# A nanobody against a ParB/Sulfiredoxin domain-containing protein

A lone histidine sits on a strand of the target site, among aliphatic side chains, threonines and glutamates. The target was a ParB/Sulfiredoxin domain-containing protein from an Anaerolineales bacterium, possibly just one domain of it. Every structure and binding effect described here was computed, not measured.

Target sequence: MRFASKIRPIGRIPPLWQHIRSILGSRTSHLPNLAEVTADCIILGHTYAGRQTISLNQIRGSTTQARSRDFDANFRPLTRHNIDRWQHIAAAYRRGKRLSPVTLIEVNGVYFVEDGHHRISVAKAENWSDIEAEVTVLQMTRALPWK

Starting nanobody: EVQLVESGGGLVQAGDSLRLSCTASGRTGLVMSMAWFRQAPGKEREFVSVISKGGIREDYADSVRGRFSISADSAKNTVYLQMNSLKPEDTAVYYCAVSNDLFPDNYGSPGSYQHWGQGTQVTVSS

Predicted structure:
Amino acid sequence: MRFASKIRPIGRIPPLWQHIRSILGSRTSHLPNLAEVTADCIILGHTYAGRQTISLNQIRGSTTQARSRDFDANFRPLTRHNIDRWQHIAAAYRRGKRLSPVTLIEVNGVYFVEDGHHRISVAKAENWSDIEAEVTVLQMTRALPWK
Amino acid sequence: EVQLVESGGGLVQAGDSLRLSCTASGRTGLVMSMAWFRQAPGKEREFVSVISKGGIREDYADSVRGRFSISADSAKNTVYLQMNSLKPEDTAVYYCAVSNDLFPDNYGSPGSYQHWGQGTQVTVSS
Repeated sequence: MRFASKIRPIGRIPPLWQHIRSILGSRTSHLPNLAEVTADCIILGHTYAGRQTISLNQIRGSTTQARSRDFDANFRPLTRHNIDRWQHIAAAYRRGKRLSPVTLIEVNGVYFVEDGHHRISVAKAENWSDIEAEVTVLQMTRALPWK
Repeated sequence: EVQLVESGGGLVQAGDSLRLSCTASGRTGLVMSMAWFRQAPGKEREFVSVISKGGIREDYADSVRGRFSISADSAKNTVYLQMNSLKPEDTAVYYCAVSNDLFPDNYGSPGSYQHWGQGTQVTVSS
């Protein structure tokens, strides 16, 4: 389990979860994007984990660039079009409508939204603690520094 | 920034198999999915197949489903298209393309892809 893309002096490469948390700790006006967060990583495999109840606090970004620009880091919509879509989802939930689970990609306990950004945005605004999701786990490690 | 090199095209007979490969180089850390498109003379470029990084998801155009298989070697930044039971209507220039999205919402559209290769010719004779 070795990774990194550049020659490094003697020392250790931080664990993947520390790398991801460092990137997510940066202030941004938009949702973090999976490609940017994992640019220094290589994918080892994936596992479909099925339907799970996921804490909204662990859902931190998006798998697509368009959606990363549509929301702020707290999943608040940033454009009129997305605010209108948000209001429709909120109305559906208030009527008791069952909406499908969101879909998430997990990397080391951090979740990125594949589908369901507006559902998550509404759930956060309504002060839910968690949401139903279909989860795929992406196994990754950091690239070696000299490649 | 990202360079794509396709290889494996050629002239084959109907019913034959052919394997295309596409290798990404340069600033590949943002490449999250790779796709094949094809363009026959006088026609628009059409979607063939897509695979997300790590092989999480894949899909195929209906015209090739069951005959073509996409796969990836993530260690080599290389994607393969195995084309079996080739037909004259598969004759086209085949293009490799990449996206920064793990699985683009509109993955059948060329507009979803940021970088393209130069293409490789596949010709299937009757």

Numbering runs sequentially along each chain, not by an antibody scheme.

In the starting model, the binder's CDR1 lay against a target helix, with Leu30 on Ala35 and Glu36, and Met32 on Leu34 and Ala35. CDR2 met the target's strands: Lys53 rested on Ile43, the Gly54 backbone hydrogen-bonded to His46, Ile56 touched His46 and Leu138, and Arg57 formed a salt bridge with Glu114. In CDR3, Asp101 contacted target Thr64 and hydrogen-bonded to the Gln65 backbone. Binder Leu102 lay against target Thr63 and Ile105, sharing a main-chain hydrogen bond with Thr63.

Each round mutated the incumbent, the best design up to that point.

## Round 1

Leu30Ser + Gly54Leu + Gly108Arg gave a large predicted loss. The variant could not be placed confidently on the target. Serine offers less surface than leucine to the target helix, and leucine at binder position 54 adds bulk where the backbone met target His46. Gly108, in CDR3, had made no lasting contact. The mutations could not be judged separately, and the starting design stayed.

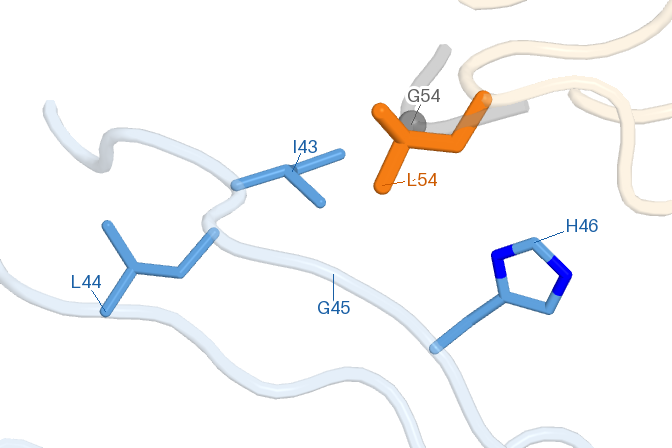
Gly54Leu near target Ile43, Leu44, Gly45 and His46, with the old side chain in gray, the new one in orange and target residues in blue. Throughout, dashed lines are the polar contacts of just the one model drawn; some don't hold up in repeat predictions, and the text doesn't count them.

## Round 2

With Gly54Arg + Ile56Val, the nanobody was predicted to bind far more weakly. Both original residues had contacted target His46, and no reliable complex emerged without them. Arginine may have crowded the strand, while the shorter valine may have fallen short of target Leu138. Neither was kept.

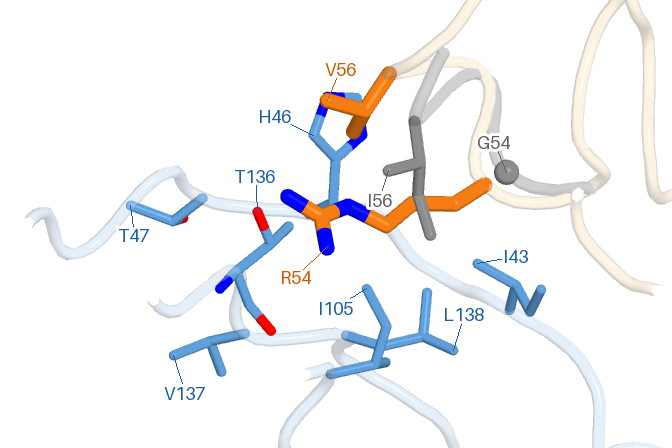
Gly54Arg + Ile56Val, overlaid on the earlier design's pose, with target Ile43, His46, Ile105 and Leu138.

## Round 3

Gly54Lys alone sharply reduced predicted binding and was dropped. In place of a complex with a backbone hydrogen bond to target His46, there was no dependable pose. This single change suggested that CDR2 needs either the close approach or the unusual backbone angles that glycine allows.

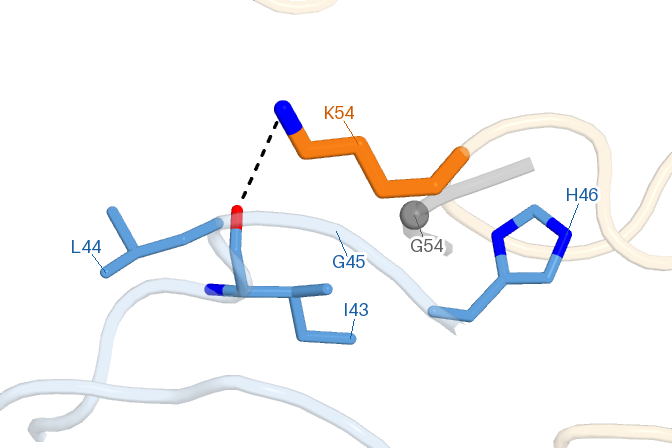
Gly54Lys beside target Ile43, Leu44, Gly45 and His46.

## Round 4

Gly54Leu + Asn100Leu + Ser109Pro brought a large predicted loss, leaving the incumbent in place. The binding mode became uncertain. In CDR3, Asn100 had only grazed target Asn33, Ala35, Thr63 and Gln65, and Ser109 had no steady partner. Losing Gly54 was the simplest explanation, although proline could also have distorted CDR3.

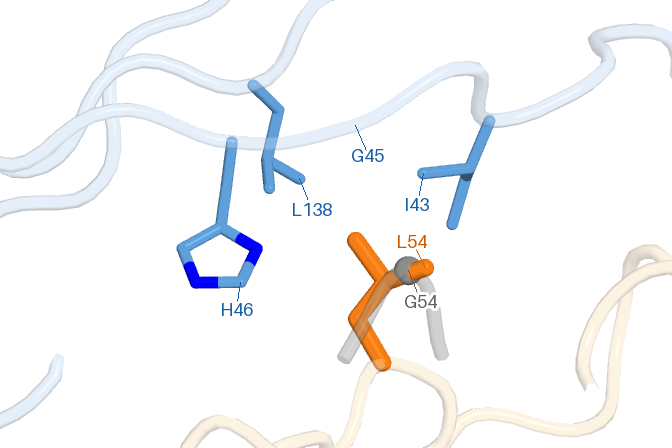
Gly54Leu with target Ile43, Gly45, His46 and Leu138.

## Round 5

Leu30Met improved predicted binding, and the variant became the incumbent. In CDR1, methionine lay against target Ala35 and Glu36, just as leucine had, so the contacts did not explain the gain. Its flexible, unbranched side chain may have settled more comfortably on the helix surface.

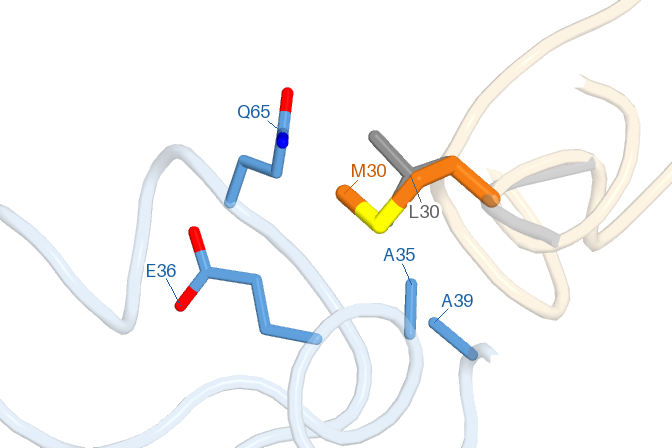
Leu30Met with target Ala35, Glu36, Ala39 and Gln65.

## Round 6

The Met32Leu + Ile56Tyr variant was predicted to bind far more tightly, and both mutations were carried forward. Leu32 kept methionine's contacts with target Leu34 and Ala35. Position 56 changed partners, leaving target His46 and Leu138 for Ile105, Glu114 and Thr136. A ring with a polar tip plausibly suits that mix of greasy and polar side chains.

Elsewhere, binder Met30 reached target Ala39, and binder Leu102 added target Leu34 and Leu138. The whole interface seemed to sit more snugly, though neither mutation could be credited alone.

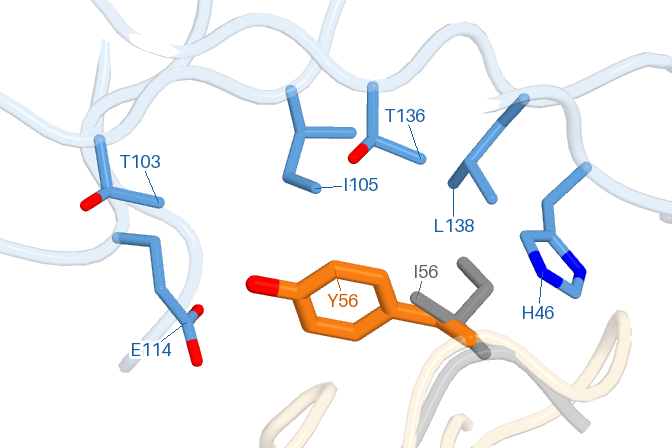
Ile56Tyr among target His46, Thr103, Ile105, Glu114, Thr136 and Leu138.

## Round 7

Predicted binding fell steeply with Leu32Val + Gly55Leu + Leu102Val, which was set aside. No trustworthy pose remained. The binder's Leu32 and Leu102 had both touched target Leu34, and shorter valines may have left that hydrophobic patch poorly covered. Leucine at 55 also added bulk to CDR2, where glycine had only brushed target His46.

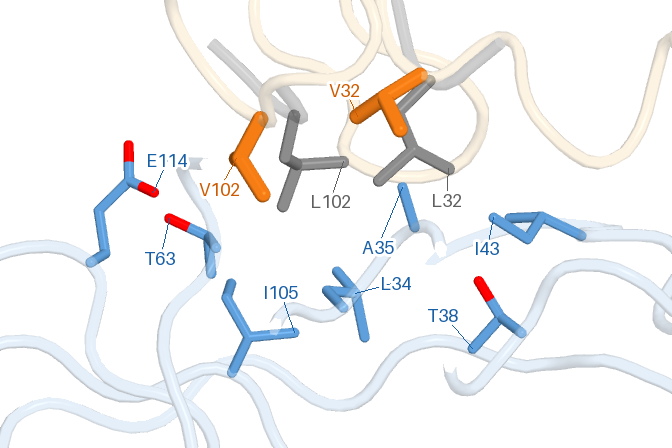
Leu102Val and Leu32Val, superimposed on the earlier design's pose, with target Leu34, Ala35, Thr63 and Ile105.

## Round 8

Asp101His + Leu102Tyr produced a large predicted loss and was discarded. The original CDR3 pair had hydrogen-bonded to the target backbone at Gln65 and Thr63, whereas the variant had no well-defined placement. Histidine may be a poor substitute for a compact carboxylate, and tyrosine may have pushed a hydroxyl into the nonpolar patch around target Leu34.

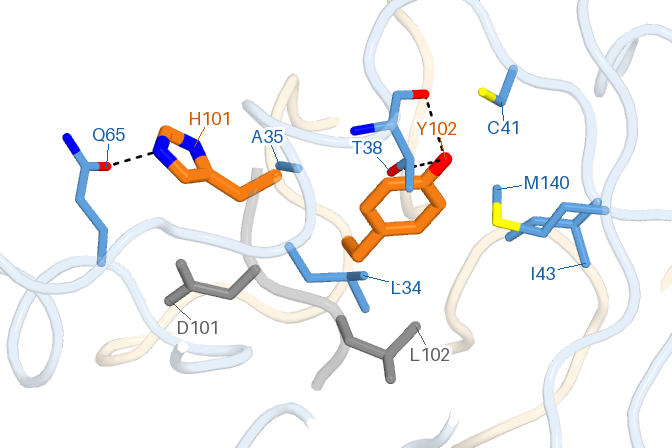
Leu102Tyr and Asp101His with target Leu34, Ala35, Thr38, Ile43 and Gln65.

## Round 9

After Gly29Gln + Gly54Tyr, predicted binding was greatly reduced, and the incumbent stood. The complex could not be modelled with confidence. Gly29, in CDR1, had only skimmed target Ala35, Thr38 and Ala39. A ring replacing the glycine next to target His46 seemed the likelier cause, but glutamine was not tested separately.

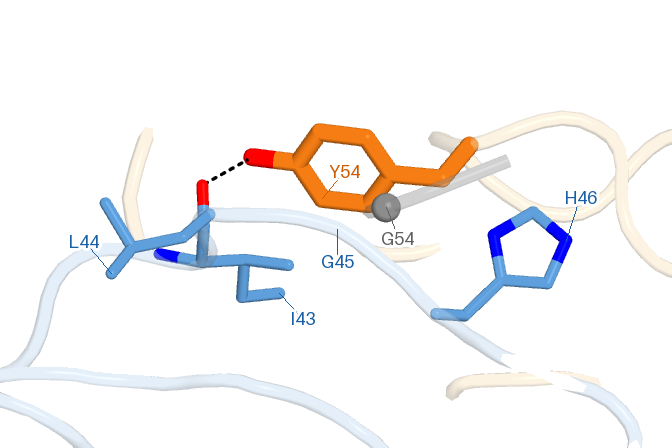
Gly54Tyr beside target Ile43, Leu44, Gly45 and His46.

## Round 10

Gly54Arg + Arg57Lys + Phe103Ile was predicted to bind much more weakly and was not retained. Its position on the target was unresolved. Lysine kept the charge that had paired with target Glu114 but lacked arginine's broad hydrogen-bonding group. Phe103, in CDR3, had made only glancing contact with target Thr64 and Glu114. Replacing Gly54 could again have been enough to account for the loss.

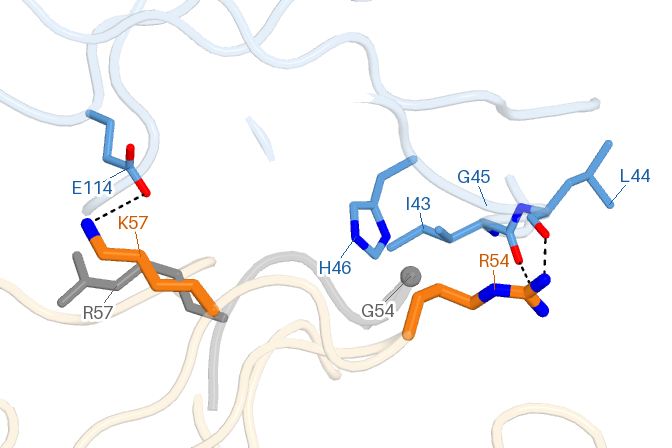
Gly54Arg and Arg57Lys with target Ile43, Leu44, Gly45, His46 and Glu114.

## Round 11

A large predicted loss followed Leu32Phe + Gly55Ile, so neither was adopted. With no credible pose, the reasons could only be inferred. Phenylalanine may have been too bulky for leucine's place against target Leu34 and Ala35, and β-branched isoleucine may have strained CDR2 near target His46.

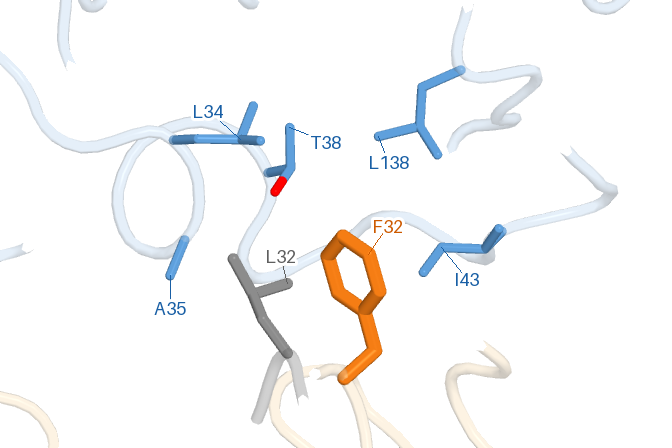
Leu32Phe with target Leu34, Ala35, Thr38, Ile43 and Leu138.

## Round 12

Gly29Ser + Met30Ser + Tyr56Gly strongly reduced predicted binding, and the incumbent held. The variant found no settled placement. It lacked both the methionine that had covered target Ala35, Glu36 and Ala39 and the ring that had spanned Ile105, Glu114 and Thr136. Stripping surface from CDR1 and CDR2 together probably left too little to hold the interface.

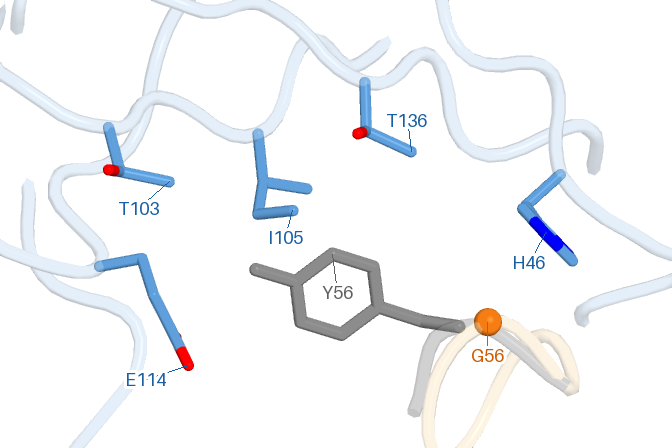
Tyr56Gly, laid onto the earlier design's pose, with target His46, Thr103, Ile105, Glu114 and Thr136.

## Round 13

On its own, Leu32Gln caused a large predicted loss and was rejected. Glutamine still touched target Ala35 but gave up Leu34, and binder Met30 slipped off target Ala39. A new hydrogen bond from binder Tyr56 to target Glu114 did not compensate. In this background, the polar amide apparently covered the helix less well than leucine.

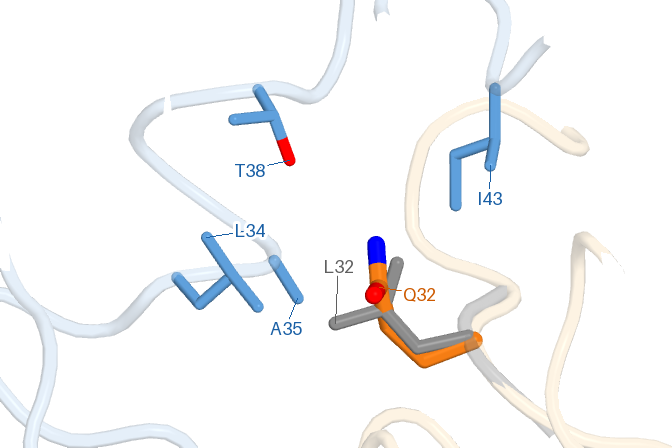
Leu32Gln with target Leu34, Ala35, Thr38 and Ile43.

## Round 14

Val31Ile + Tyr56Ser + Leu102Phe was predicted to bind far more weakly and went no further. Position 31, in CDR1, had no stable contact before or after, and Phe102 retained leucine's partners and main-chain hydrogen bond. Ser56, however, touched only target His46, abandoning Ile105, Glu114 and Thr136. Binder Arg57 gained a hydrogen bond to target Thr136, while Met30 lost target Ala39. The missing tyrosine ring was the most plausible cause, though it was not isolated.

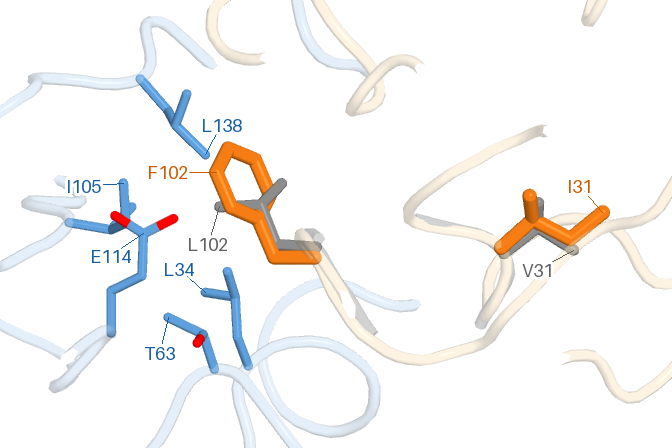
Leu102Phe and Val31Ile with target Leu34, Thr63, Ile105, Glu114 and Leu138.

## Round 15

Gly54Glu + Asp101Glu left predicted binding greatly reduced and the incumbent unchanged. No convincing complex was obtained. Acidic, basic, aliphatic and aromatic replacements of Gly54 had now all accompanied losses, pointing to size or backbone geometry more than charge. The extra methylene at binder position 101 may also have misaligned the hydrogen bond to target Gln65.

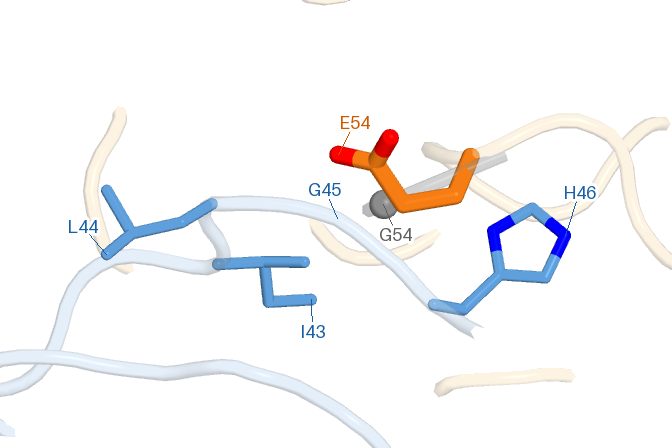
Gly54Glu beside target Ile43, Leu44, Gly45 and His46.

## Round 16

Leu32Gln + Lys53Phe + Asn100Tyr gave a predicted gain and became the incumbent. Each position kept its target partners: Gln32 lay on Leu34 and Ala35, Phe53 on Ile43, and Tyr100 on Gln65. Binder Met30 lost target Ala39, and Leu102 stopped packing against target Thr63 but kept the hydrogen bond.

Phenylalanine plausibly suits an isoleucine better than charged lysine does, and tyrosine offers glutamine a broader face than asparagine. Since Leu32Gln alone had been a large predicted loss, one or both rings probably offset or removed its cost.

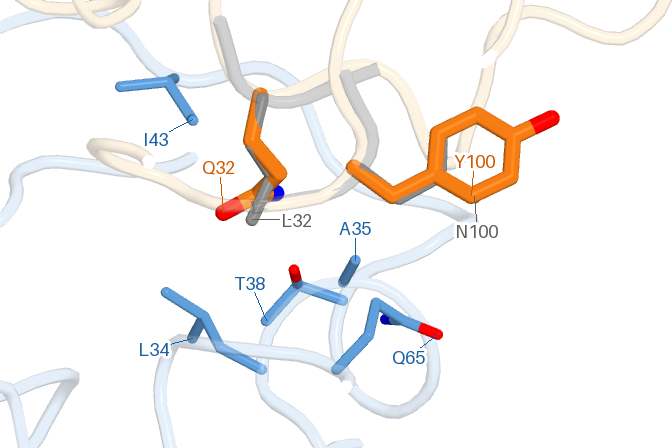
Leu32Gln and Asn100Tyr with target Leu34, Ala35, Thr38, Ile43 and Gln65.

## The resulting design

The best design came from round 16 and was predicted to bind far more tightly than the start. It carried Leu30Met + Met32Gln + Lys53Phe + Ile56Tyr + Asn100Tyr. Its confidently modelled interface also included a hydrogen bond from framework Ser74 to the backbone of target Ile43.

Final sequence: EVQLVESGGGLVQAGDSLRLSCTASGRTGMVQSMAWFRQAPGKEREFVSVISFGGYREDYADSVRGRFSISADSAKNTVYLQMNSLKPEDTAVYYCAVSYDLFPDNYGSPGSYQHWGQGTQVTVSS

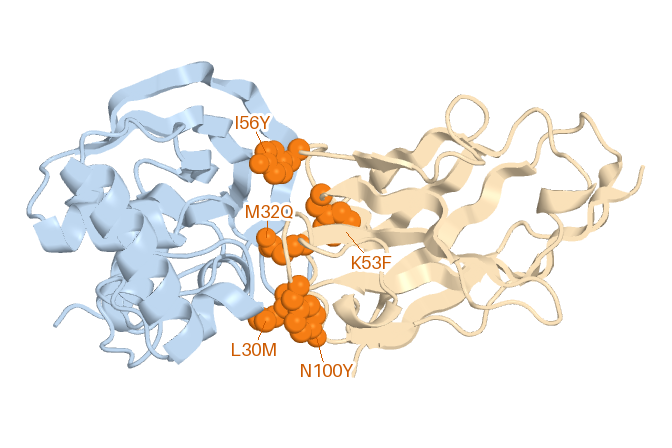
The whole final complex, with the target in pale blue, the binder in pale orange and side chains that differ from the start as orange spheres.

## What this target wants from a binder

Along the target's strands, the predictions favored glycine at binder position 54, with its backbone bonded to His46, and tyrosine at 56 across Ile105, Glu114 and Thr136. Binder Arg57 supplied the salt bridge to Glu114. On the target helix, methionine was preferred to leucine at binder position 30. Leucine served at 32, where glutamine was favored only alongside Phe53 and Tyr100, the rings facing target Ile43 and Gln65.

In CDR3, the favored designs kept Asp101 and Leu102, which hydrogen-bonded to the target backbone while the leucine covered target Leu34, Ile105 and Leu138.

The predictions argued most consistently against replacing Gly54, although no small substitute was tried. Bulk at 55, very small residues at 30 or 56, and changes at 101 or 102 also accompanied large predicted losses, but these were tested only in combinations and are less certain warnings.